Side-chain swaps in a minibinder against a macro domain-containing protein

The starting design is a 66-residue minibinder that rests its second and third helices, and the loop between them, against a largely helical face of its target, a macro domain-containing protein.

Target sequence: MIKYMNGDLIKAFIDGDVDCIAHQANCYNVMGSGFAKQLKRDIPEAFESDSEYSKEKGKDRLGHCSFFEKERNRFVFNIYGQLDYRHWHEDYGTQLSYLTVGLVRMANELDDRGLANTGYKIGFPLIGCGLAGGNWKEVEKNIKTIFEDSYDVYIYRK

Starting design: MTAEERRKQEIIAEVKEKNKDVEFASEEEKKEWERKLEEAASLIAGRAPGLSLEEQVKIVKKVVRP

Here is the predicted structure of the unmutated complex.
């Protein structure tokens, strides 16, 4: 199931309206604008998880994710689809491909915890569509194939 | 062989064909690339079955560069 919501995704996570959230992070541990800036402000532990992630900063993070577990099965996922926060290093198709692999790894993490088909609620912003110049239709297609059969998906728009 | 394993092998075969002219600097680099290819193909075949083979191959090829 996928639903569209208007509202503040980070507040929804804090309030328990969704069980976990994910966003696209760059590979250099910078949360300076947009959704990532709010995340660093309101849930600084998600930024700390990004800082402490075992893979070396840079391209080795692409296609992977890190996460903060606020409490049992309540996660903030940092999905490494974008290399650098300042400039475009890859074409959109390559960034979309890394984001997709990172989302698959996120789904596997949740599956490994037995959360599939339990009514578990995942919140996404319009991920991959900000400064990266993304196409939401393509990202939505990938989210549907990865998550919709096993999880309740909520897309938050402002 | 499961449908998932069959699709994984199809992805691997297509990505190898598309990179058949690549020269690796060493056997170690080739083995590392093949390990990454197997992992990415497994991930995509296992969790993104709604994408066509062409779409899956495109994704895997882009994230597993020689």
């Amino acid at each position: 199931m996928i639903k569209y919501m208007n509202g503040d995704l980070i507040k929804a996570f804090i309030d328990g309206d969704v069980d976990c959230i994910a966003h696209q992070a760059n590979c250099y541990n910078v949360m300076g604008s947009g959704f990532a800036k709010q995340l660093k402000r309101d849930i600084p532990e998600a930024f700390e998880s990004d800082s402490e992630y075992s893979k070396e900063k840079g391209k080795d993070r692409l296609g992977h994710c890190s996460f903060f577990e606020k409490e049992r099965n309540r996660f903030v996922f940092n999905i490494y689809g974008q290399l650098d926060y300042r400039h475009w290093h890859e074409d959109y198709g390559t960034q979309l491909s890394y984001l997709t692999v990172g989302l698959v790894r996120m789904a596997n993490e949740l599956d490994d915890r037995g959360l599939a088909n339990t009514g578990y609620k995942i919140g996404f912003p319009l991920i991959g569509c900000g400064l990266a110049g993304g196409n939401w239709k393509e990202v939505e297609k990938n989210i549907k194939t990865i998550f919709e059969d096993s999880y309740d998906v909520y897309i938050y728009r402002k | 062989m499961t449908a998932e394993e069959r699709r994984k092998q199809e992805i691997i075969a297509e990505v190898k064909e598309k990179n058949k002219d690549v020269e690796f600097a060493s056997e170690e680099e080739k083995k590392e690339w093949e390990r990454k290819l197997e992992e990415a193909a497994s991930l995509i075949a296992g969790r993104a079955p709604g994408l066509s083979l062409e779409e899956q191959v495109k994704i895997v090829k882009k994230v597993v560069r020689p």

From the binder's second helix, Glu39 forms a salt bridge with target Arg105, Leu43 lies against target Val104 and Arg105, and Arg47 pairs with target Asp111. In the loop, binder Gly50 and Leu51 meet target Thr145. From the third helix, Glu55 pairs with target Lys141 and Lys62 with target Asp91, while binder Ile59, Lys62 and Val63 gather around target Ser97. Near the chain's end, binder Arg65 hydrogen-bonds to target Thr94.

Nothing here was measured: all structures and effects on binding are a model's predictions. Each variant makes one swap in the parent, meaning the best binder so far.

1. Problem: What does p.Gly50Asn do in the binder's connecting loop? Solution: It is predicted to destabilize the complex severely. The backbone of Gly50 hydrogen-bonds to target Thr145, whereas the variant cannot be placed reliably on the target. The loop may depend on glycine's small size or its unusual backbone freedom.

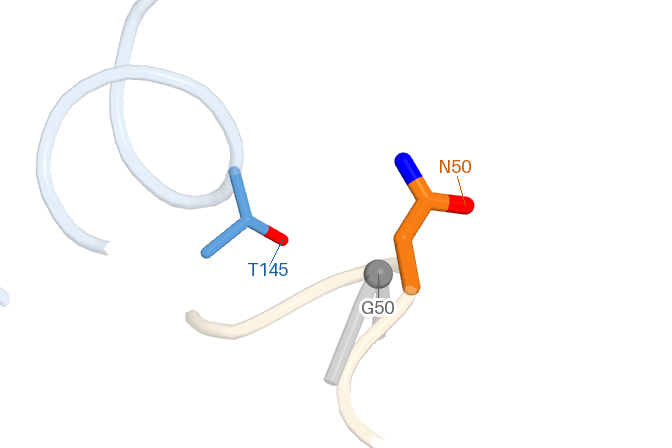
The p.Gly50Asn variant is overlaid on the parent's pose near target Thr145, with the old residue gray, the new one orange and target residues blue. In every panel, a dashed line is a polar contact in that particular model; the text follows the consensus of the predictions, so the two can differ.

2. Problem: How does p.Ile59Phe, in the third helix, affect the complex? Solution: Strong destabilization is predicted. Ile59 sits against target Ser97, and with phenylalanine no dependable binding arrangement emerges. A plausible reading is that the rigid ring needs more room than this site offers.

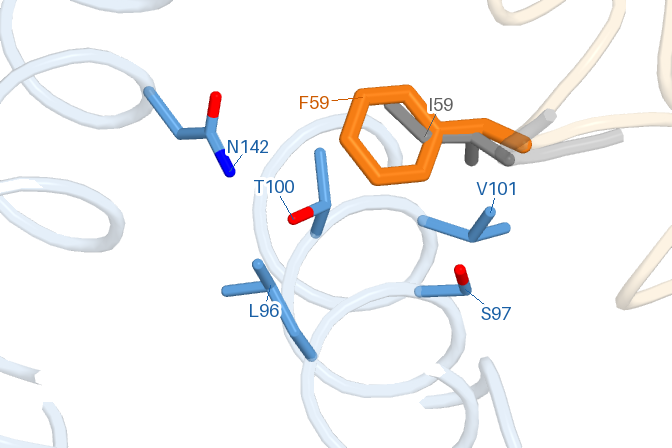
The p.Ile59Phe swap is shown with target Leu96, Ser97, Thr100, Val101 and Asn142.

3. Problem: What follows from p.Glu39Ile in the second helix? Solution: The swap is predicted to destabilize the complex. Glutamate forms a salt bridge with target Arg105, which isoleucine only grazes. Losing the negative partner for that positive charge probably accounts for the cost.

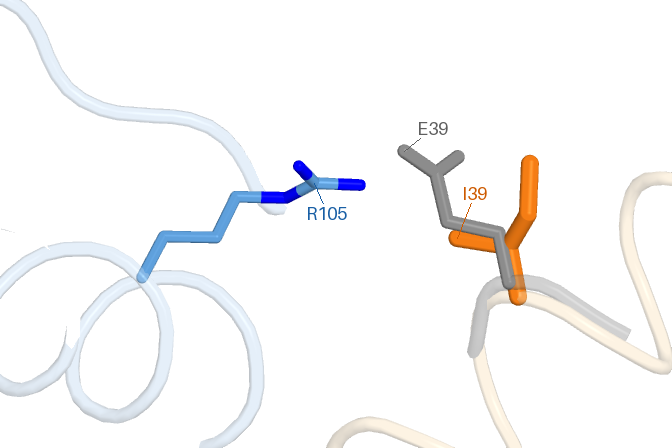
The p.Glu39Ile swap appears beside target Arg105.

4. Problem: The swap p.Ala48Glu puts an acid in the connecting loop. What is its effect? Solution: The complex is predicted to be greatly destabilized. Ala48 makes only glancing contact with target Thr145, and the glutamate variant has no trustworthy placement. This spot may be a poor home for a charge that needs water or a partner.

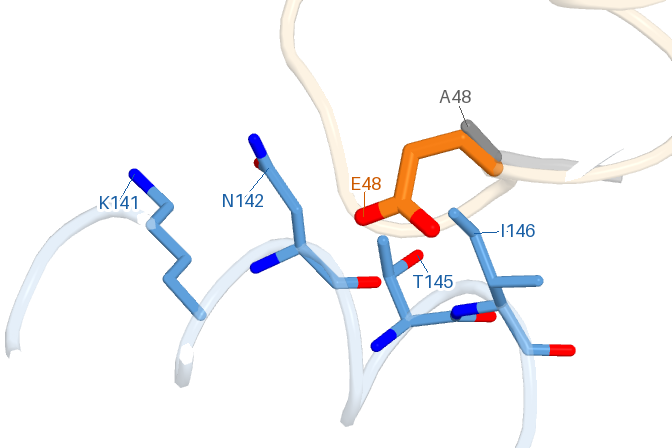
The p.Ala48Glu variant is overlaid on the parent's pose with target Lys141, Asn142, Thr145 and Ile146.

5. Problem: What happens with p.Arg47Glu in the second helix? Solution: The model predicts strong destabilization. Arg47 lies along target Val104, Ala107 and Ile146, pairs with target Asp111 and hydrogen-bonds to the backbone of target Ile146. With glutamate, the binder's position becomes uncertain. A shorter, negative side chain would presumably forfeit both polar links and repel the target's aspartate.

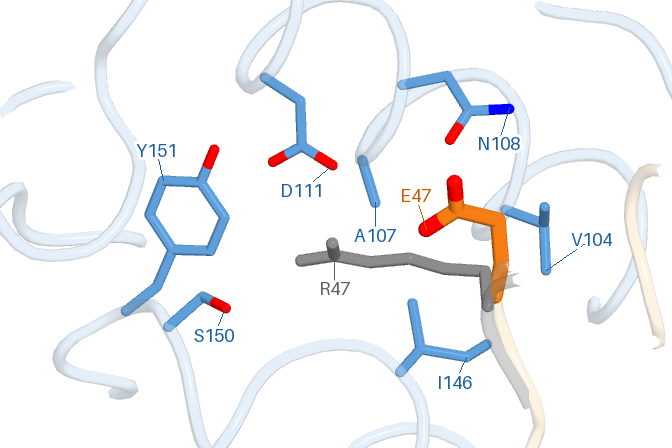
The p.Arg47Glu variant is overlaid on the parent's pose with target residues including Val104, Asp111 and Ile146.

6. Problem: How does the loop swap p.Leu51Phe fare? Solution: Predicted stability is essentially unchanged, and the parent stays. Leucine touches target Lys141 and Thr145, while phenylalanine reaches target Thr100, Asn142, Thr145 and Ile146. Meanwhile binder Arg47 gains a hydrogen bond to target Asn108 but stops packing against target Ala107 and Ile146, and binder Gly50 loses its bond to target Thr145. The gains and losses appear to cancel.

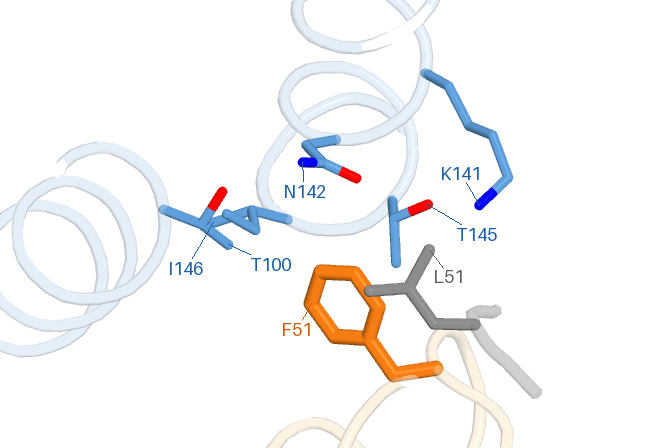
The p.Leu51Phe swap is shown among target Thr100, Lys141, Asn142, Thr145 and Ile146.

7. Problem: What does p.Ala48Met do in the same loop? Solution: It is predicted to stabilize the complex, and this variant becomes the parent. Where alanine hardly reaches target Thr145, methionine nestles among target Thr100, Val104, Asn142, Thr145 and Ile146. Its flexible, nonpolar chain probably fills space between two target helices. That seems to outweigh the contacts lost between binder Gly50 and target Thr145, binder Leu51 and target Lys141, and binder Arg65 and target Thr94.

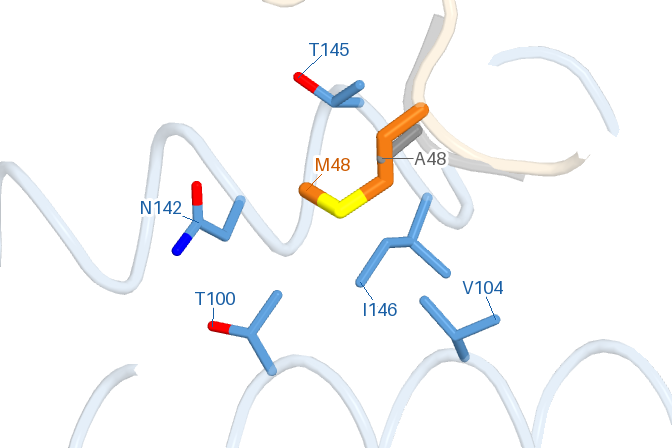
The p.Ala48Met swap is shown among target Thr100, Val104, Asn142, Thr145 and Ile146.

8. Problem: With Met48 in place, what comes of p.Lys62Leu in the third helix? Solution: The complex is predicted to be about as stable as before, so the swap is not kept. In this parent, Lys62 rests against target Gly93, Thr94 and Ser97, without the starting design's salt bridge to target Asp91. Leucine retains the threonine and serine contacts, suggesting that the positive charge adds little.

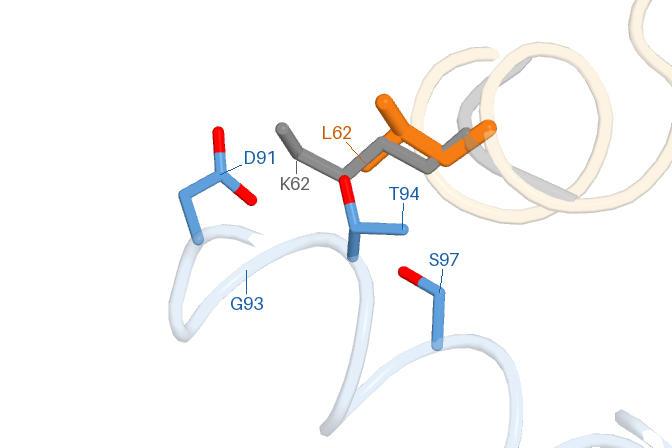
The p.Lys62Leu swap appears with target Asp91, Gly93, Thr94 and Ser97.

9. Problem: The swap p.Arg47Lys exchanges one basic residue for another. How does the complex respond? Solution: It is predicted to be sharply destabilized. Arginine engages both target Asp111 and the backbone of target Ile146, but the lysine variant finds no convincing fit. Positive charge alone seems insufficient. Arginine's longer reach and flat guanidinium group, which donates hydrogen bonds in several directions, may be needed to join the two sites.

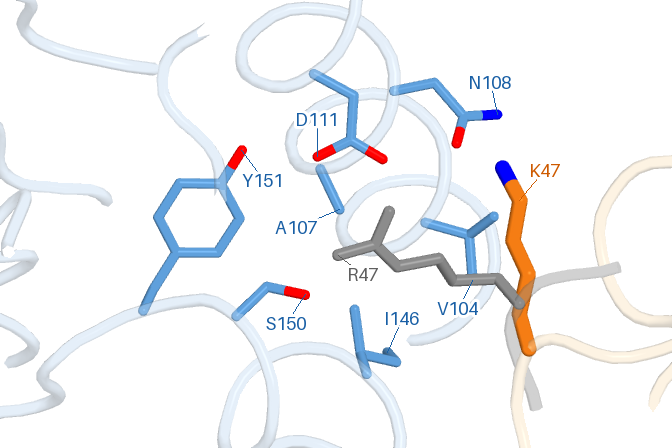
The p.Arg47Lys variant is overlaid on the parent's pose with target residues including Ala107, Asp111 and Ile146.

10. Problem: What does p.Arg47Glu do in the parent carrying Met48? Solution: Once again, it is predicted to destabilize the complex severely. Arginine's packing and its salt bridge to target Asp111 give way to a binder that cannot be positioned with confidence. Although binder Met48 also touches target Val104 and Ile146, it apparently cannot compensate.

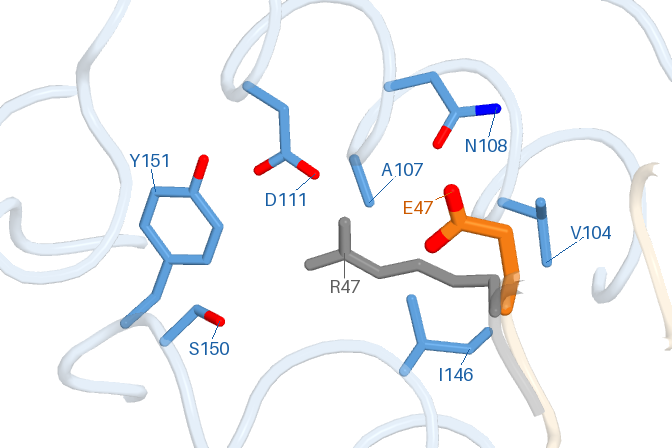
The p.Arg47Glu variant is overlaid on this parent's pose with target residues including Val104, Asp111 and Ile146.

11. Problem: How does p.Lys62Thr compare with the parent? Solution: No real change in stability is predicted, and lysine stays. Threonine gives up contact with target Gly93 while still meeting target Thr94 and Ser97. A small polar residue thus seems to serve about as well here as leucine or lysine.

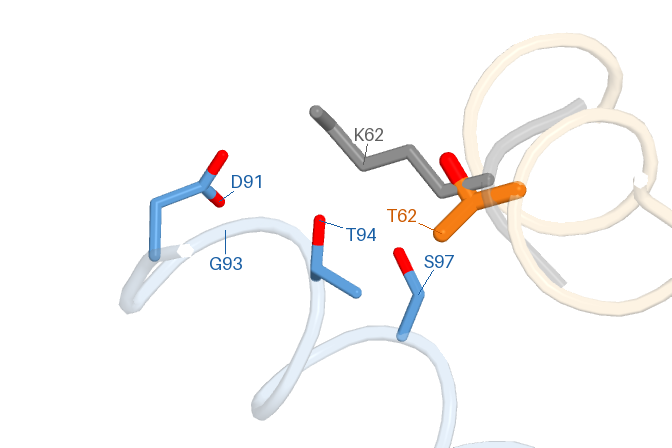
The p.Lys62Thr swap appears with target Asp91, Gly93, Thr94 and Ser97.

12. Problem: What is the effect of p.Arg47Leu, a nonpolar swap in the second helix? Solution: A large destabilization is predicted. The binder sits differently, with Leu47 against target Leu96 and none of arginine's contacts to target Val104, Ala107, Asp111 or Ile146. Leucine's side chain can form neither a salt bridge nor a hydrogen bond, so those links probably help set the parent's orientation.

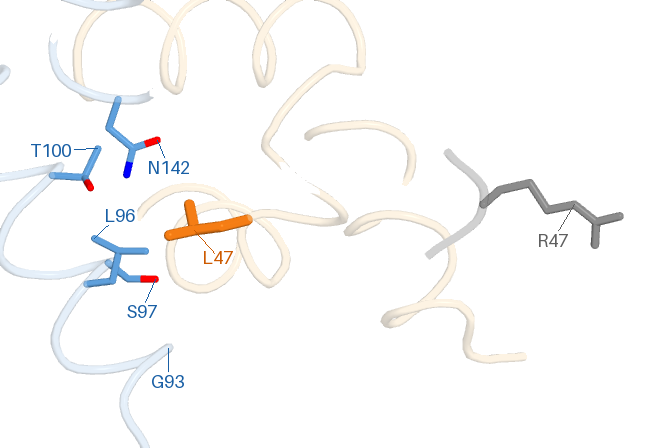
For p.Arg47Leu, the parent is overlaid on the variant's pose with target Gly93, Leu96, Ser97, Thr100 and Asn142.

13. Problem: What does p.Arg65Thr do near the binder's end? Solution: The swap is predicted to be neutral and is not carried forward. In this parent Arg65 only brushes target Thr94 and Tyr98, and threonine makes no lasting contact. There is apparently little to lose.

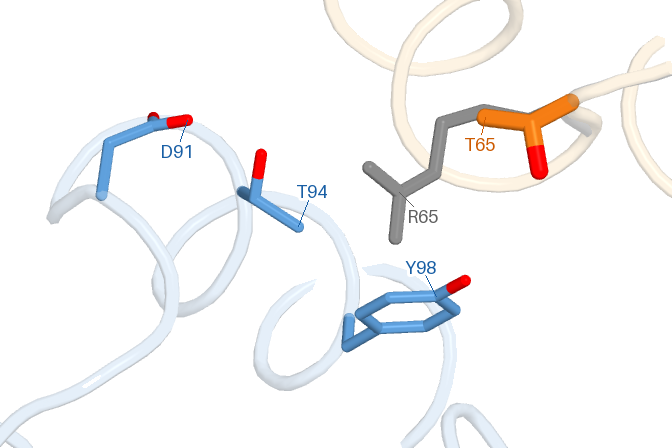
The p.Arg65Thr swap is shown with target Asp91, Thr94 and Tyr98.

14. Problem: How does p.Glu39Met fare in the second helix? Solution: It is predicted to destabilize the complex greatly. The salt bridge to target Arg105 disappears, methionine finds no consistent partner, and the binder adopts another pose. As with isoleucine, the missing charge is a likely cause, though the contacts do not explain why this penalty is larger.

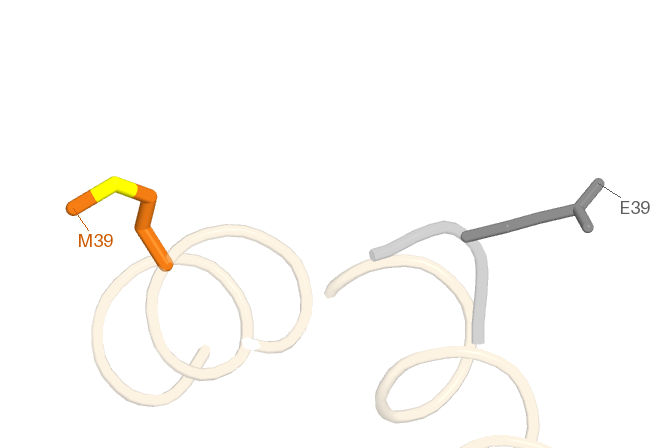
For p.Glu39Met, the parent is overlaid on the variant's pose, with no target residue near enough to draw.

15. Problem: What follows from p.Lys62Ser in the third helix? Solution: Predicted stability holds roughly level, and the parent is retained. Lysine's packing against target Gly93, Thr94 and Ser97 dwindles to faint contact with target Thr94, Ser97 and Tyr98. Binder Arg65 regains its hydrogen bond to target Thr94, which may offset any loss.

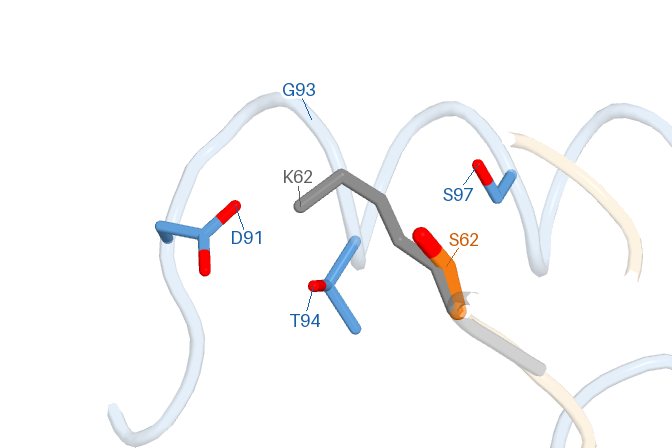
The p.Lys62Ser swap appears with target Asp91, Gly93, Thr94 and Ser97.

16. Problem: The swap p.Lys62Asp reverses the charge at that position. What is its effect? Solution: The complex is predicted to be stabilized, making this variant the new parent. Aspartate lets go of target Gly93 but stays against target Thr94 and Ser97, adding a hydrogen bond to that serine and a backbone hydrogen bond with target Tyr98. Leucine, threonine and serine make neither bond and bring no predicted gain, so these bonds are the likely source of the benefit.

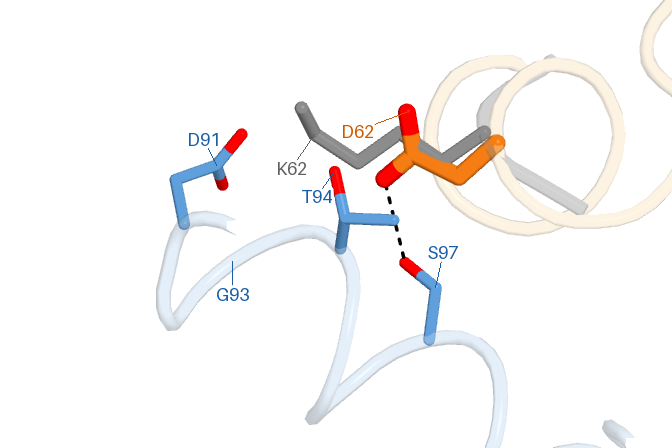
The p.Lys62Asp swap appears with target Asp91, Gly93, Thr94 and Ser97.

17. Problem: With Asp62 in place, what does the loop swap p.Met48Asp do? Solution: The prediction is severe destabilization. Methionine spans target Thr100, Val104, Asn142, Thr145 and Ile146, whereas the aspartate variant yields no reliable arrangement. Together with the earlier glutamate variant, this suggests that the partly nonpolar patch disfavors a carboxylate, which is costly to strip of water.

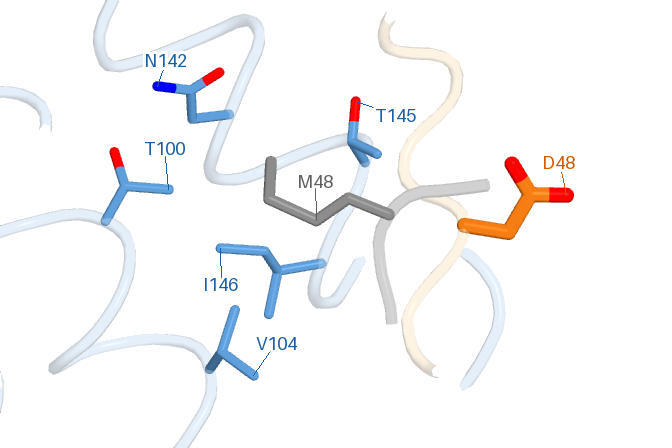
The p.Met48Asp variant is overlaid on the parent's pose with target Thr100, Val104, Asn142, Thr145 and Ile146.

18. Problem: How does p.Val63Pro, late in the third helix, affect the complex? Solution: Proline is predicted to destabilize it strongly. Like valine, it touches target Ser97, Tyr98 and Val101, but its neighbors change. Binder Asp62 loses both its packing and its hydrogen bond with target Ser97, and binder Ile59 shifts from that serine to target Thr100. Proline lacks a backbone amide hydrogen and may distort the helix that positions them.

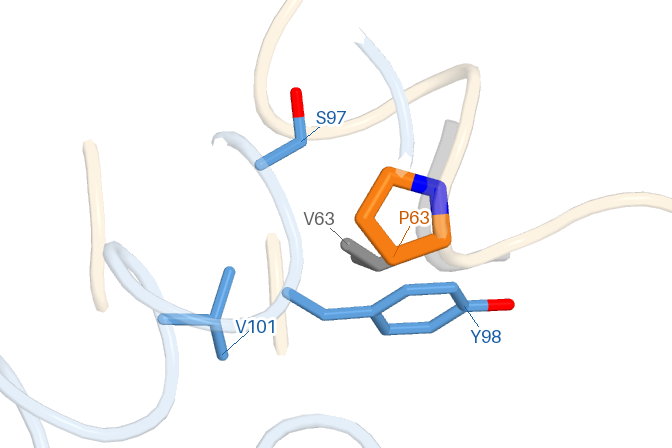
The p.Val63Pro swap is shown with target Ser97, Tyr98 and Val101.

19. Problem: What comes of p.Ile44Val in the second helix? Solution: It is predicted to leave stability much the same, and isoleucine is kept. Ile44 lightly touches target Val101 and Val104, and the shorter valine skims only the first. Removing one carbon probably matters little where contact is so slight.

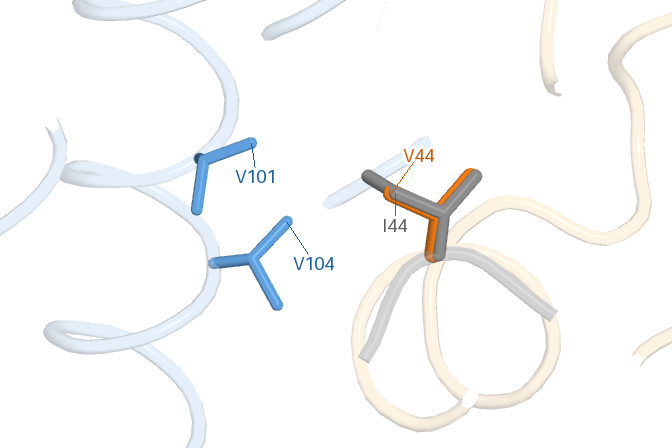
The p.Ile44Val swap appears beside target Val101 and Val104.

The best design overall is p.Ala48Met + p.Lys62Asp. Together, the swaps are predicted to stabilize the complex greatly relative to the start, and the interface is modelled with confidence.

Final design: MTAEERRKQEIIAEVKEKNKDVEFASEEEKKEWERKLEEAASLIAGRMPGLSLEEQVKIVKDVVRP

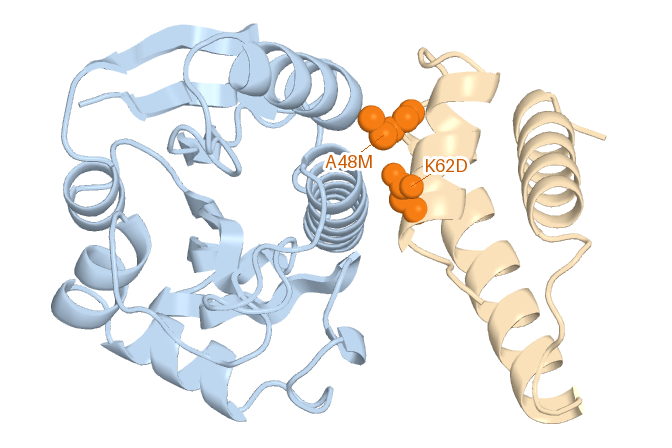
The whole final complex is shown with the target pale blue, the binder pale orange and the side chains from p.Ala48Met + p.Lys62Asp as orange spheres.

Against this target, the predictions favor a binder that combines charge pairs with nonpolar packing. They prefer arginine at binder position 47, linking target Asp111 to the backbone of target Ile146, and glutamate at position 39, facing target Arg105. At position 48 they favor methionine, a flexible nonpolar side chain that reaches target Val104 and Ile146. At position 62 several residues are tolerated, but aspartate, hydrogen-bonded to target Ser97, does best among those tried.

Binder Leu43, Ile59 and Val63 supply further packing. In the final model, binder Glu55 pairs with target Lys141 and binder Arg65 with target Glu90, although no variant tests either salt bridge. Positions 44, 51 and 65 each accept the one swap tried with little predicted effect.

The predictions argue against replacing binder Arg47, even with lysine, and against a nonpolar residue at position 39 or an acid at position 48. They also disfavor asparagine for the loop's Gly50, phenylalanine at position 59 and proline at position 63, where the shape of the backbone or the room available probably sets the limit.